Side chains at the interface of a minibinder and an Acinetobacter protein

A tyrosine sits in a loop of a PH domain-containing protein from Acinetobacter, offering a ring to pack against and a hydroxyl for hydrogen bonding. This protein is our target, and the site also takes in a lysine-rich helix, another loop and a stretch of strand.

Target sequence: MALNLSKIKAEASEDKKLEEITAENHKKITDGVAKHRKDLKEWFISLFPGENIESDYVETSVLFDGDWKVTLALQLMTKAPEGNLVQVNTKANFMFKKTKNERIIASAAFIDETDYLNLEPESKDYKYSYTVQDQTKYFTFAELEQFVQYVIDK

The starting minibinder, 65 residues long: DKVSKAMVQEAFMLATIFTRLKTWDKVKEEARDFVKILLIDKLDEELFEKLFEEVAKENGWKKER

Modelled complex:
């Protein structure tokens, strides 16, 4: 009489499926965040054709006469994002700022709300939020330009 | 377009999502993949290795496994 191995084999199969789903979701998040960073930087630079740009991973700055700058800045993560197999919350902070002689004249900050697990690989369907007067408002990548204009006009 | 400590720090934070049972090698592999996307596969491997060890150490992660 042979041992009944069906339960342990089913458990092993489920563990393998979980490992595969976990790896797939990590790849979606990794690829999505990297693509988002690249898309955001490229988009920001595209707003200032012909202008002098200085850029590293954290900041991309447009340089004007008189030591005026308009900058897209990323706040680096100091903790791993929270999440599970269904939802991941990166909560990365971005800001636009206008400076003169290194002093902030105006800024606008917002939080990454993108659903990376459901983001199509080539999509720019990035989402953001900001809080004003204790109300959280949501907006999209397509709407970012108005925040840059807001900062510049201040 | 050179690998920077800032890139590796974000790559490390992303690589540690979902589980804390990943090995050093797995976390490093995932961090490398993130950085390669940003640099379009033009990665200075020696500099990446050095920066990854610095970032991992600063975050309490040990290679001793």
């Amino acid at each position: 009489m042979a041992l009944n191995l069906s339960k342990i084999k089913a458990e092993a199969s489920e563990d393998k499926k979980l490992e595969e789903i976990t790896a797939e979701n990590h790849k979606k998040i990794t690829d999505g965040v990297a693509k988002h960073r690249k898309d955001l930087k490229e988009w920001f630079i595209s707003l200032f054709p012909g202008e002098n740009i200085e850029s590293d991973y954290v900041e991309t700055s447009v340089l004007f006469d008189g030591d005026w700058k308009v900058t897209l800045a990323l706040q680096l993560m100091t903790k791993a994002p929270e999440g599970n197999l269904v939802q991941v919350n990166t909560k990365a902070n971005f800001m636009f700022k206008k400076t003169k002689n290194e002093r902030i004249i105006a800024s606008a900050a917002f939080i990454d709300e993108t659903d990376y697990l459901n983001l199509e690989p080539e999509s720019k369907d990035y989402k953001y939020s900001y809080t004003v007067q204790d109300q959280t408002k949501y907006f999209t990548f397509a709407e970012l330009e108005q925040f840059v204009q807001y900062v510049i006009d201040k | 377009d050179k690998v920077s400590k800032a890139m590796v720090q974000e790559a490390f934070m992303l690589a540690t999502i979902f589980t804390r049972l990943k090995t050093w090698d797995k976390v490093k592999e995932e961090a490398r993949d993130f950085v390669k996307i940003l640099l379009i596969d033009k990665l200075d491997e020696e500099l990446f290795e050095k920066l990854f060890e610095e970032v991992a150490k600063e975050n309490g992660w040990k290679k001793e496994r």

All structures and binding outcomes here are computational predictions, and none has been measured. Each mutant carries replacements in the binder and is compared with the reference, the best design so far, from which it is made.

What is the predicted binding consequence of T19A with I40D? Binder Thr19, in the first helix, has no lasting target contact, while loop residue Ile40 only grazes target Lys38.

Result: Improvement, and a large one. Ala19 still has no steady partner, but Asp40 forms a salt bridge with target Lys38. That pairing probably explains the gain, despite the like charge of target Glu42 nearby, though the replacements are not separated here. Both enter the reference.

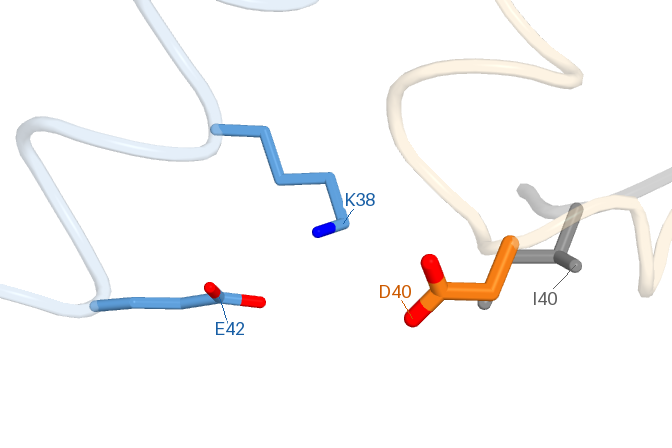
I40D beside target Lys38 and Glu42, with the old side chain gray, the new one orange and target residues blue. The close-ups each come from a single predicted structure, whose polar contacts are dashed; a bond that most other predictions lack is treated as absent in the text.

Do D1M, I17Y and F18Y improve predicted recognition of the target? In the binder's first helix, Ile17 rests against target His26 and Val88. Neither its neighbor Phe18 nor the terminal Asp1 holds a steady contact.

Result: Yes, predicted recognition improves, and all three join the reference. The pose shifts, with Met1 meeting target Lys41 and Asp56, Tyr17 meeting Val86, and Tyr18 lying across His26, Ile29, Thr30 and Thr90. The broader packing may be responsible, but no one replacement can claim it.

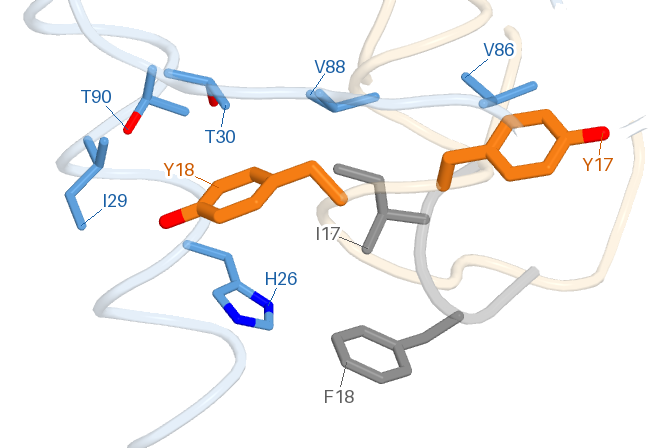
F18Y and I17Y near target His26, Ile29, Val86 and Thr90, with the old binder laid onto the new pose.

Are A6V, M7V and M13Q expected to improve binding? Along the binder's first helix, Ala6 and Met7 touch target Tyr57, and Met13 touches target Thr78 and Val86.

Result: No, they make predicted binding much worse. Both valines reach target Tyr57, and Val6 adds Leu76, but Gln13 loses Val86 and the binder shifts. Valine's poor fit in helices and glutamine's polarity could both contribute.

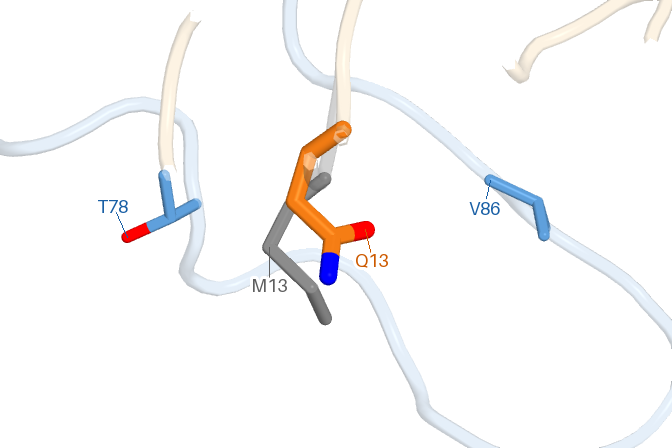
M13Q with target Thr78 and Val86.

Is modelled binding lost with E30R and D40E? Binder Glu30, in the second helix, brushes target Lys27 and Thr30, while Asp40 pairs with target Lys38.

Result: No, it is predicted to stay about the same, so the reference stands. Glu40 keeps the salt bridge, suggesting that either acid serves. Arg30 packs against target Lys27, but their like charges may cancel any benefit.

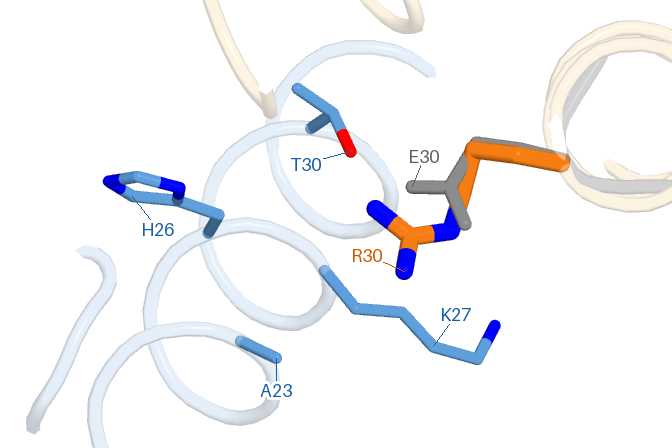
E30R with target His26, Lys27 and Thr30.

What's the likely effect of M1Y with E10V? Binder Met1 touches target Lys41 and Asp56. Binder Glu10, in the first helix, forms a salt bridge with target Arg37 and hydrogen bonds to Tyr57 and the backbone of Met77 and Thr78.

Result: Likely a large loss in binding. The mutant cannot be placed reliably on the target. Valine can make none of glutamate's polar bonds, a plausible cause, although Tyr1 may share the blame.

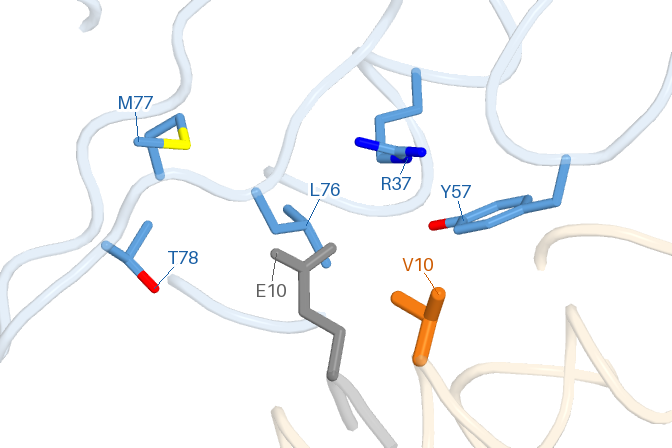
E10V with target Arg37, Tyr57, Met77 and Thr78.

Which word sums up predicted binding with Y18V, E30Y and I37T? Binder Tyr18 spans target His26, Ile29, Thr30 and Thr90. In the binder's second helix, Glu30 skims target Lys27 and Thr30, and Ile37 covers Asp31, Ala34 and Lys35.

Result: Decline, a steep one. Val18 keeps only target Thr90, Tyr30 touches Thr30, and Thr37 keeps Ala34 while adding a backbone hydrogen bond to Lys38. The two smaller side chains probably give up too much packing along the target helix.

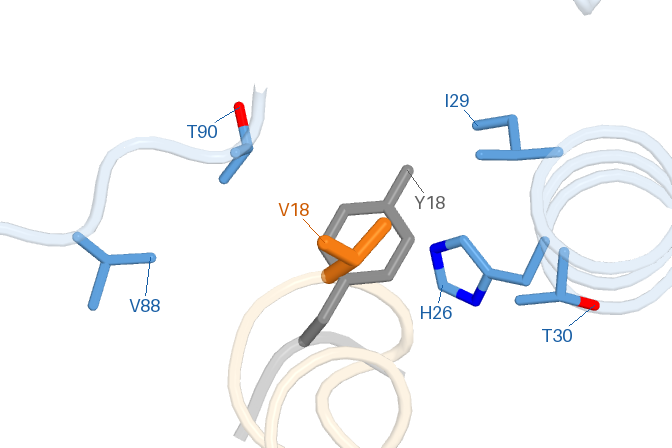
Y18V with target His26, Ile29, Thr30 and Thr90.

Does E10D confer better modelled recognition? Binder Glu10 links target Arg37 and Tyr57 with the backbone of Met77 and Thr78.

Result: No, predicted recognition is essentially unaffected, and the reference keeps glutamate. Asp10 loses the backbone bond to target Thr78 but retains the others. The carboxylate seems to matter more than its exact reach.

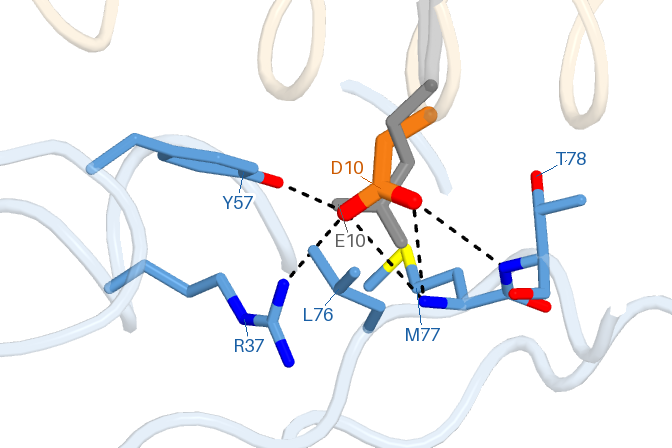
E10D with target Arg37, Tyr57, Met77 and Thr78.

Does L14G improve computed binding? Leu14, in the binder's first helix, nestles against target Thr30, Met77 and Thr78.

Result: No, computed binding is far worse. Gly14 scarcely reaches target Val88 and Asn89, and binder Glu10 loses its bond to the backbone of target Met77. Glycine presumably leaves a hydrophobic gap and may also loosen the helix.

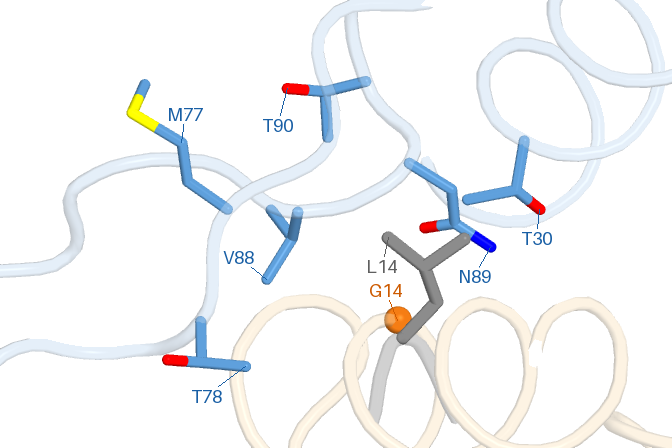
L14G with target Thr30, Met77, Thr78 and Val88.

Is predicted binding lost with M1R? Met1, at the binder's tip, lies against target Lys41 and Asp56.

Result: Yes, it is predicted to decline sharply. Arg1 still touches target Asp56 and hydrogen bonds to the backbone of Ser55, but leaves Lys41. A positive charge may suit that lysine's surroundings less well than neutral methionine.

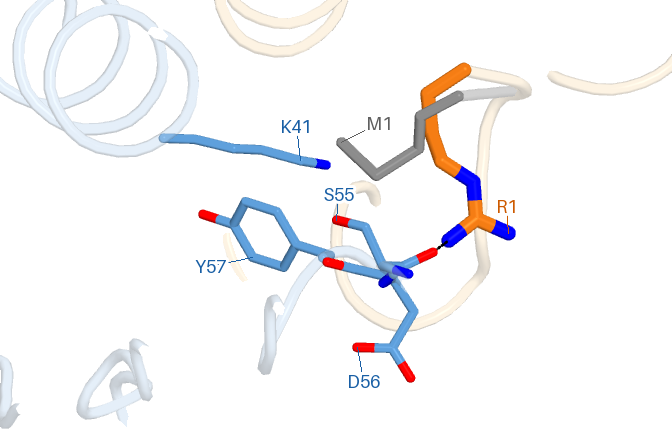
M1R with target Lys41, Ser55 and Asp56.

What is D40G likely to do? Binder Asp40 both packs against target Lys38 and pairs with its charge.

Result: Likely a large loss in binding. Gly40 makes no lasting contact, and binder Tyr18 parts from target Thr90. This single replacement supports the value of the salt bridge, although added loop flexibility could also matter.

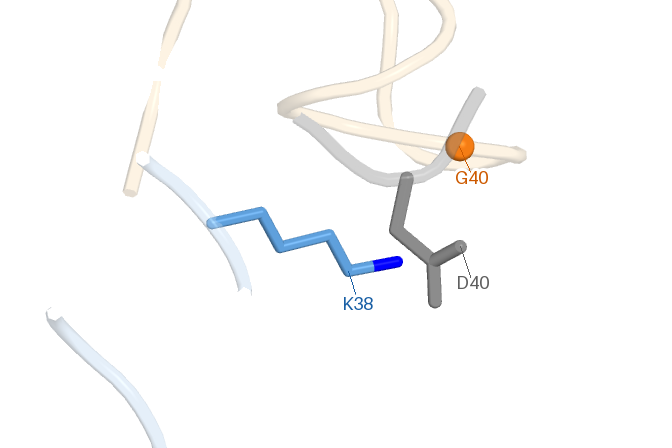
D40G with target Lys38.

What do E10I and A19L mean for modelled binding? Binder Glu10 holds its polar network around target Arg37 and Tyr57, while Ala19 just reaches target His26.

Result: Decline, by a wide margin. No dependable pose emerges, so the new contacts are unknown. Losing the carboxylate is again the natural suspect, but the bulkier Leu19 cannot be cleared.

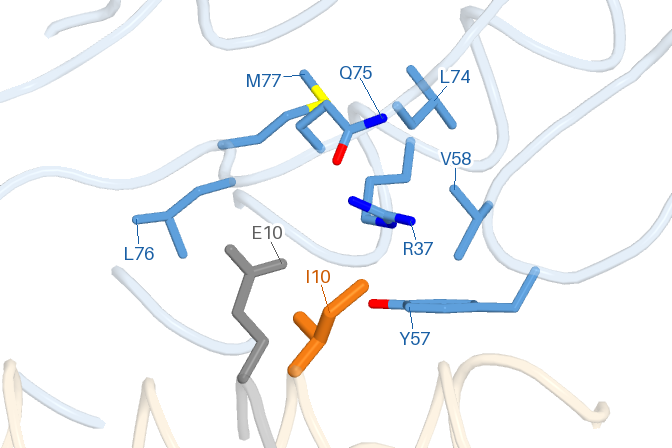
E10I with target Arg37, Tyr57, Leu76 and Met77.

Are L14H, E30H and D40N expected to improve recognition? Binder Leu14 sits against target Thr30, Met77 and Thr78, Glu30 grazes Lys27 and Thr30, and Asp40 pairs with Lys38.

Result: No, predicted recognition worsens. His14 touches target Thr30, Met77 and Thr90, and His30 touches Lys27 and Thr30, but Asn40 hardly meets Lys38. The missing salt bridge and a polar ring in leucine's place are both plausible costs.

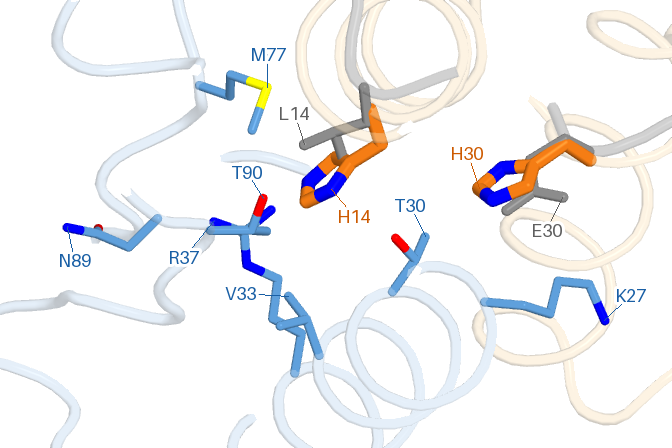
L14H and E30H with target Lys27, Thr30, Met77 and Thr90.

Do D33E, F34Y and D40G improve predicted binding? In the binder's second helix, Asp33 forms a salt bridge with target Lys27, and Phe34 rests on Thr30, Ala34 and Met77. Binder Asp40 pairs with target Lys38.

Result: No, they make it far worse in the prediction. The pose shifts, and Tyr34 hydrogen bonds to target Tyr57 and trades Met77 for Val33, while neither Glu33 nor Gly40 holds a contact. Since D40G is costly alone, this says little about the other two.

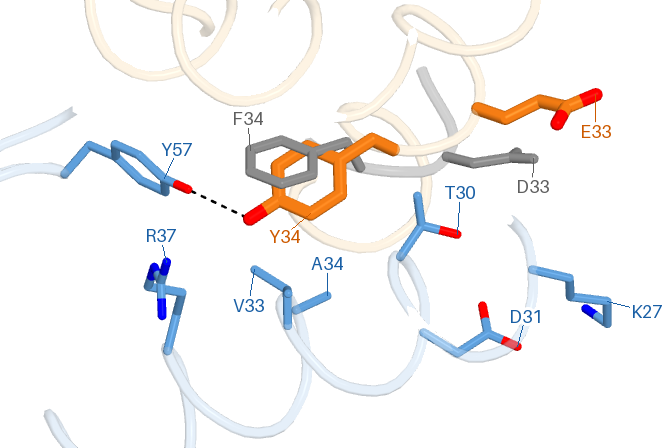
F34Y and D33E with target Lys27, Thr30, Ala34 and Tyr57.

Is computed binding lost with M1W and L14H? Binder Met1 contacts target Lys41 and Asp56, and Leu14 contacts target Thr30, Met77 and Thr78.

Result: Yes, computed binding falls steeply. Trp1 adds packing with target Lys38 and Tyr57, plus hydrogen bonds to Ser55 and the Asp56 backbone. His14 bonds to the backbone of target Thr90 but leaves Met77 and Thr78. The added contacts do not explain the decline, which may reflect a poorer fit around target Met77.

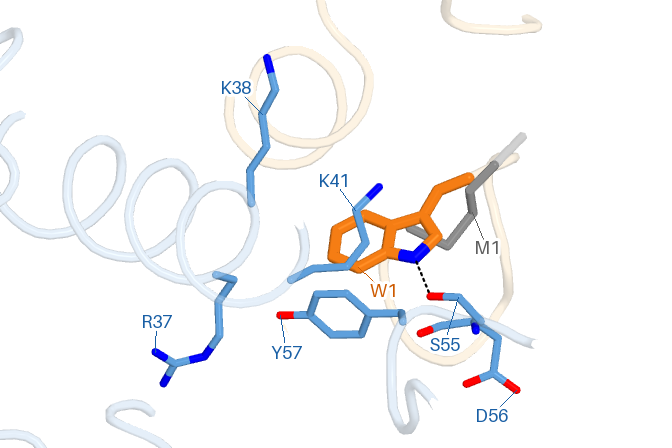
M1W with target Lys38, Lys41, Ser55, Asp56 and Tyr57.

What's the likely effect of L14S? Binder Leu14 places its hydrocarbon side chain among target Thr30, Met77 and Thr78.

Result: Likely a large loss in binding. Ser14 retains only target Met77. Alongside the glycine and histidine mutants, this suggests that the position needs both bulk and hydrophobic character.

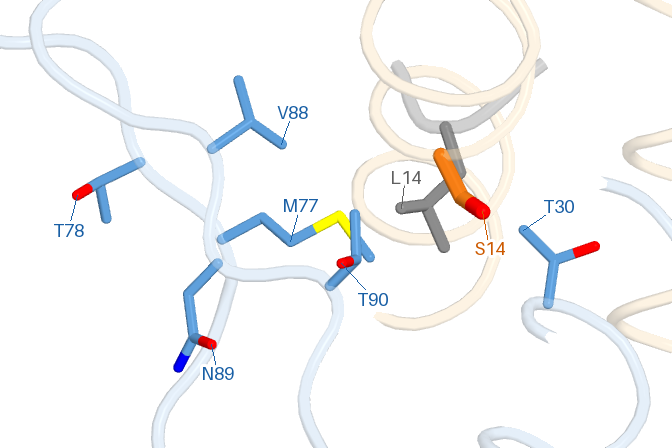
L14S with target Thr30, Met77 and Thr78.

What verdict describes predicted binding with E10L and L38H? Binder Glu10 bonds to target Arg37 and Tyr57, while Leu38, in the second helix, touches target Ala34 and Tyr57.

Result: Decline, and a severe one. The binder's placement is too uncertain to read contacts from. Every mutant with a hydrophobic residue at position 10 behaves this way, pointing to the lost acid, though each carries a second replacement.

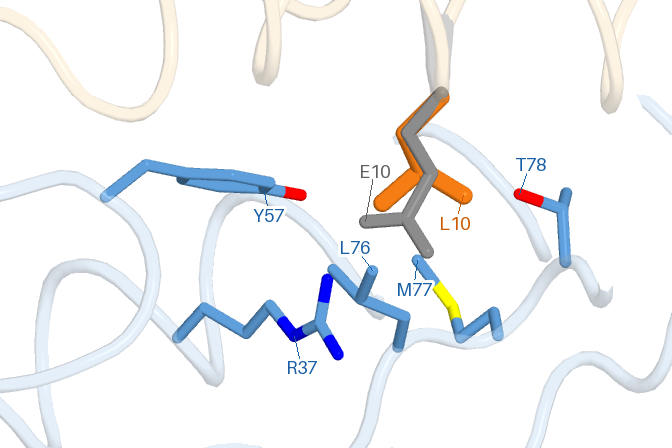
E10L with target Arg37, Tyr57 and Met77, the mutant laid onto the earlier design's pose.

Does L38V confer improved recognition in the model? Binder Leu38 lies against target Ala34 and Tyr57.

Result: Yes, predicted recognition improves, and this mutant becomes the reference. Val38 keeps both partners. Elsewhere, binder Met13, Tyr17 and Ala19 gain packing with target Val88, Lys79 and His26, respectively. The local contacts do not explain the gain, but a shorter side chain may let the first helix settle closer.

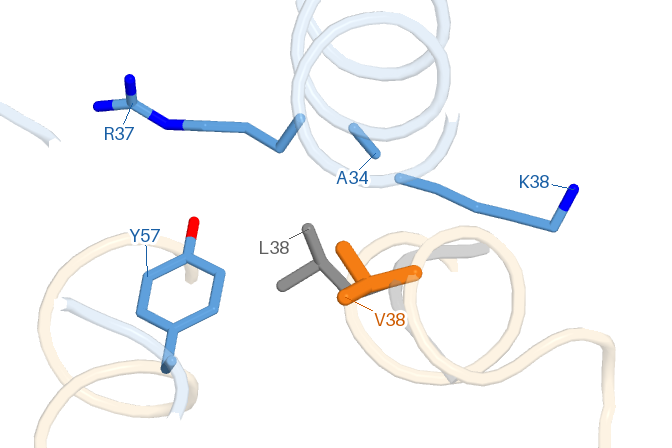
L38V with target Ala34 and Tyr57.

The best design overall combines D1M, I17Y, F18Y, T19A, L38V and I40D, and is predicted to bind far better than the start.

Its sequence: MKVSKAMVQEAFMLATYYARLKTWDKVKEEARDFVKIVLDDKLDEELFEKLFEEVAKENGWKKER

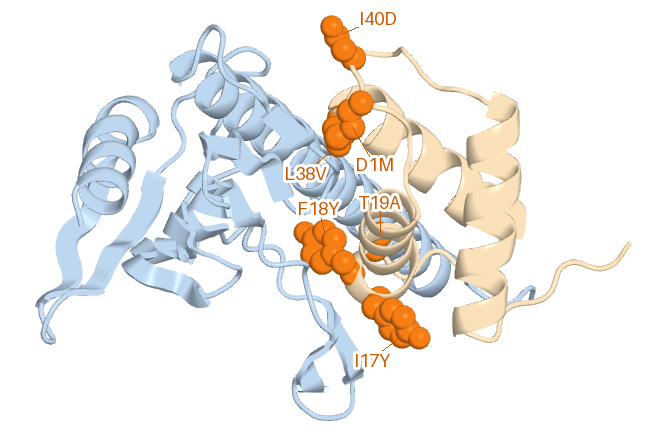
The final complex, with the target pale blue, the binder pale orange and side chains that differ from the start as orange spheres.

For this target, the predictions favor an acid at binder position 10, either glutamate or aspartate, facing target Arg37 and Tyr57. They also favor leucine at 14 against target Met77, and an acid at 40 beside target Lys38, although the final model shows that pair packing without a salt bridge.

Around these, the predictions prefer valine to leucine at binder position 38 and methionine to arginine at 1. Binder Tyr17 and Tyr18, favored as a group with Met1, cover the target's strand and helix. In the final model, binder Phe34 and Ile37 also line that helix, while Glu30 and Asp33 pair with target Lys27.

The predictions argue against hydrophobic residues at binder position 10, tiny or polar ones at 14, and glycine at 40. Extra contacts elsewhere do not appear to make up for losing the chemistry at these positions.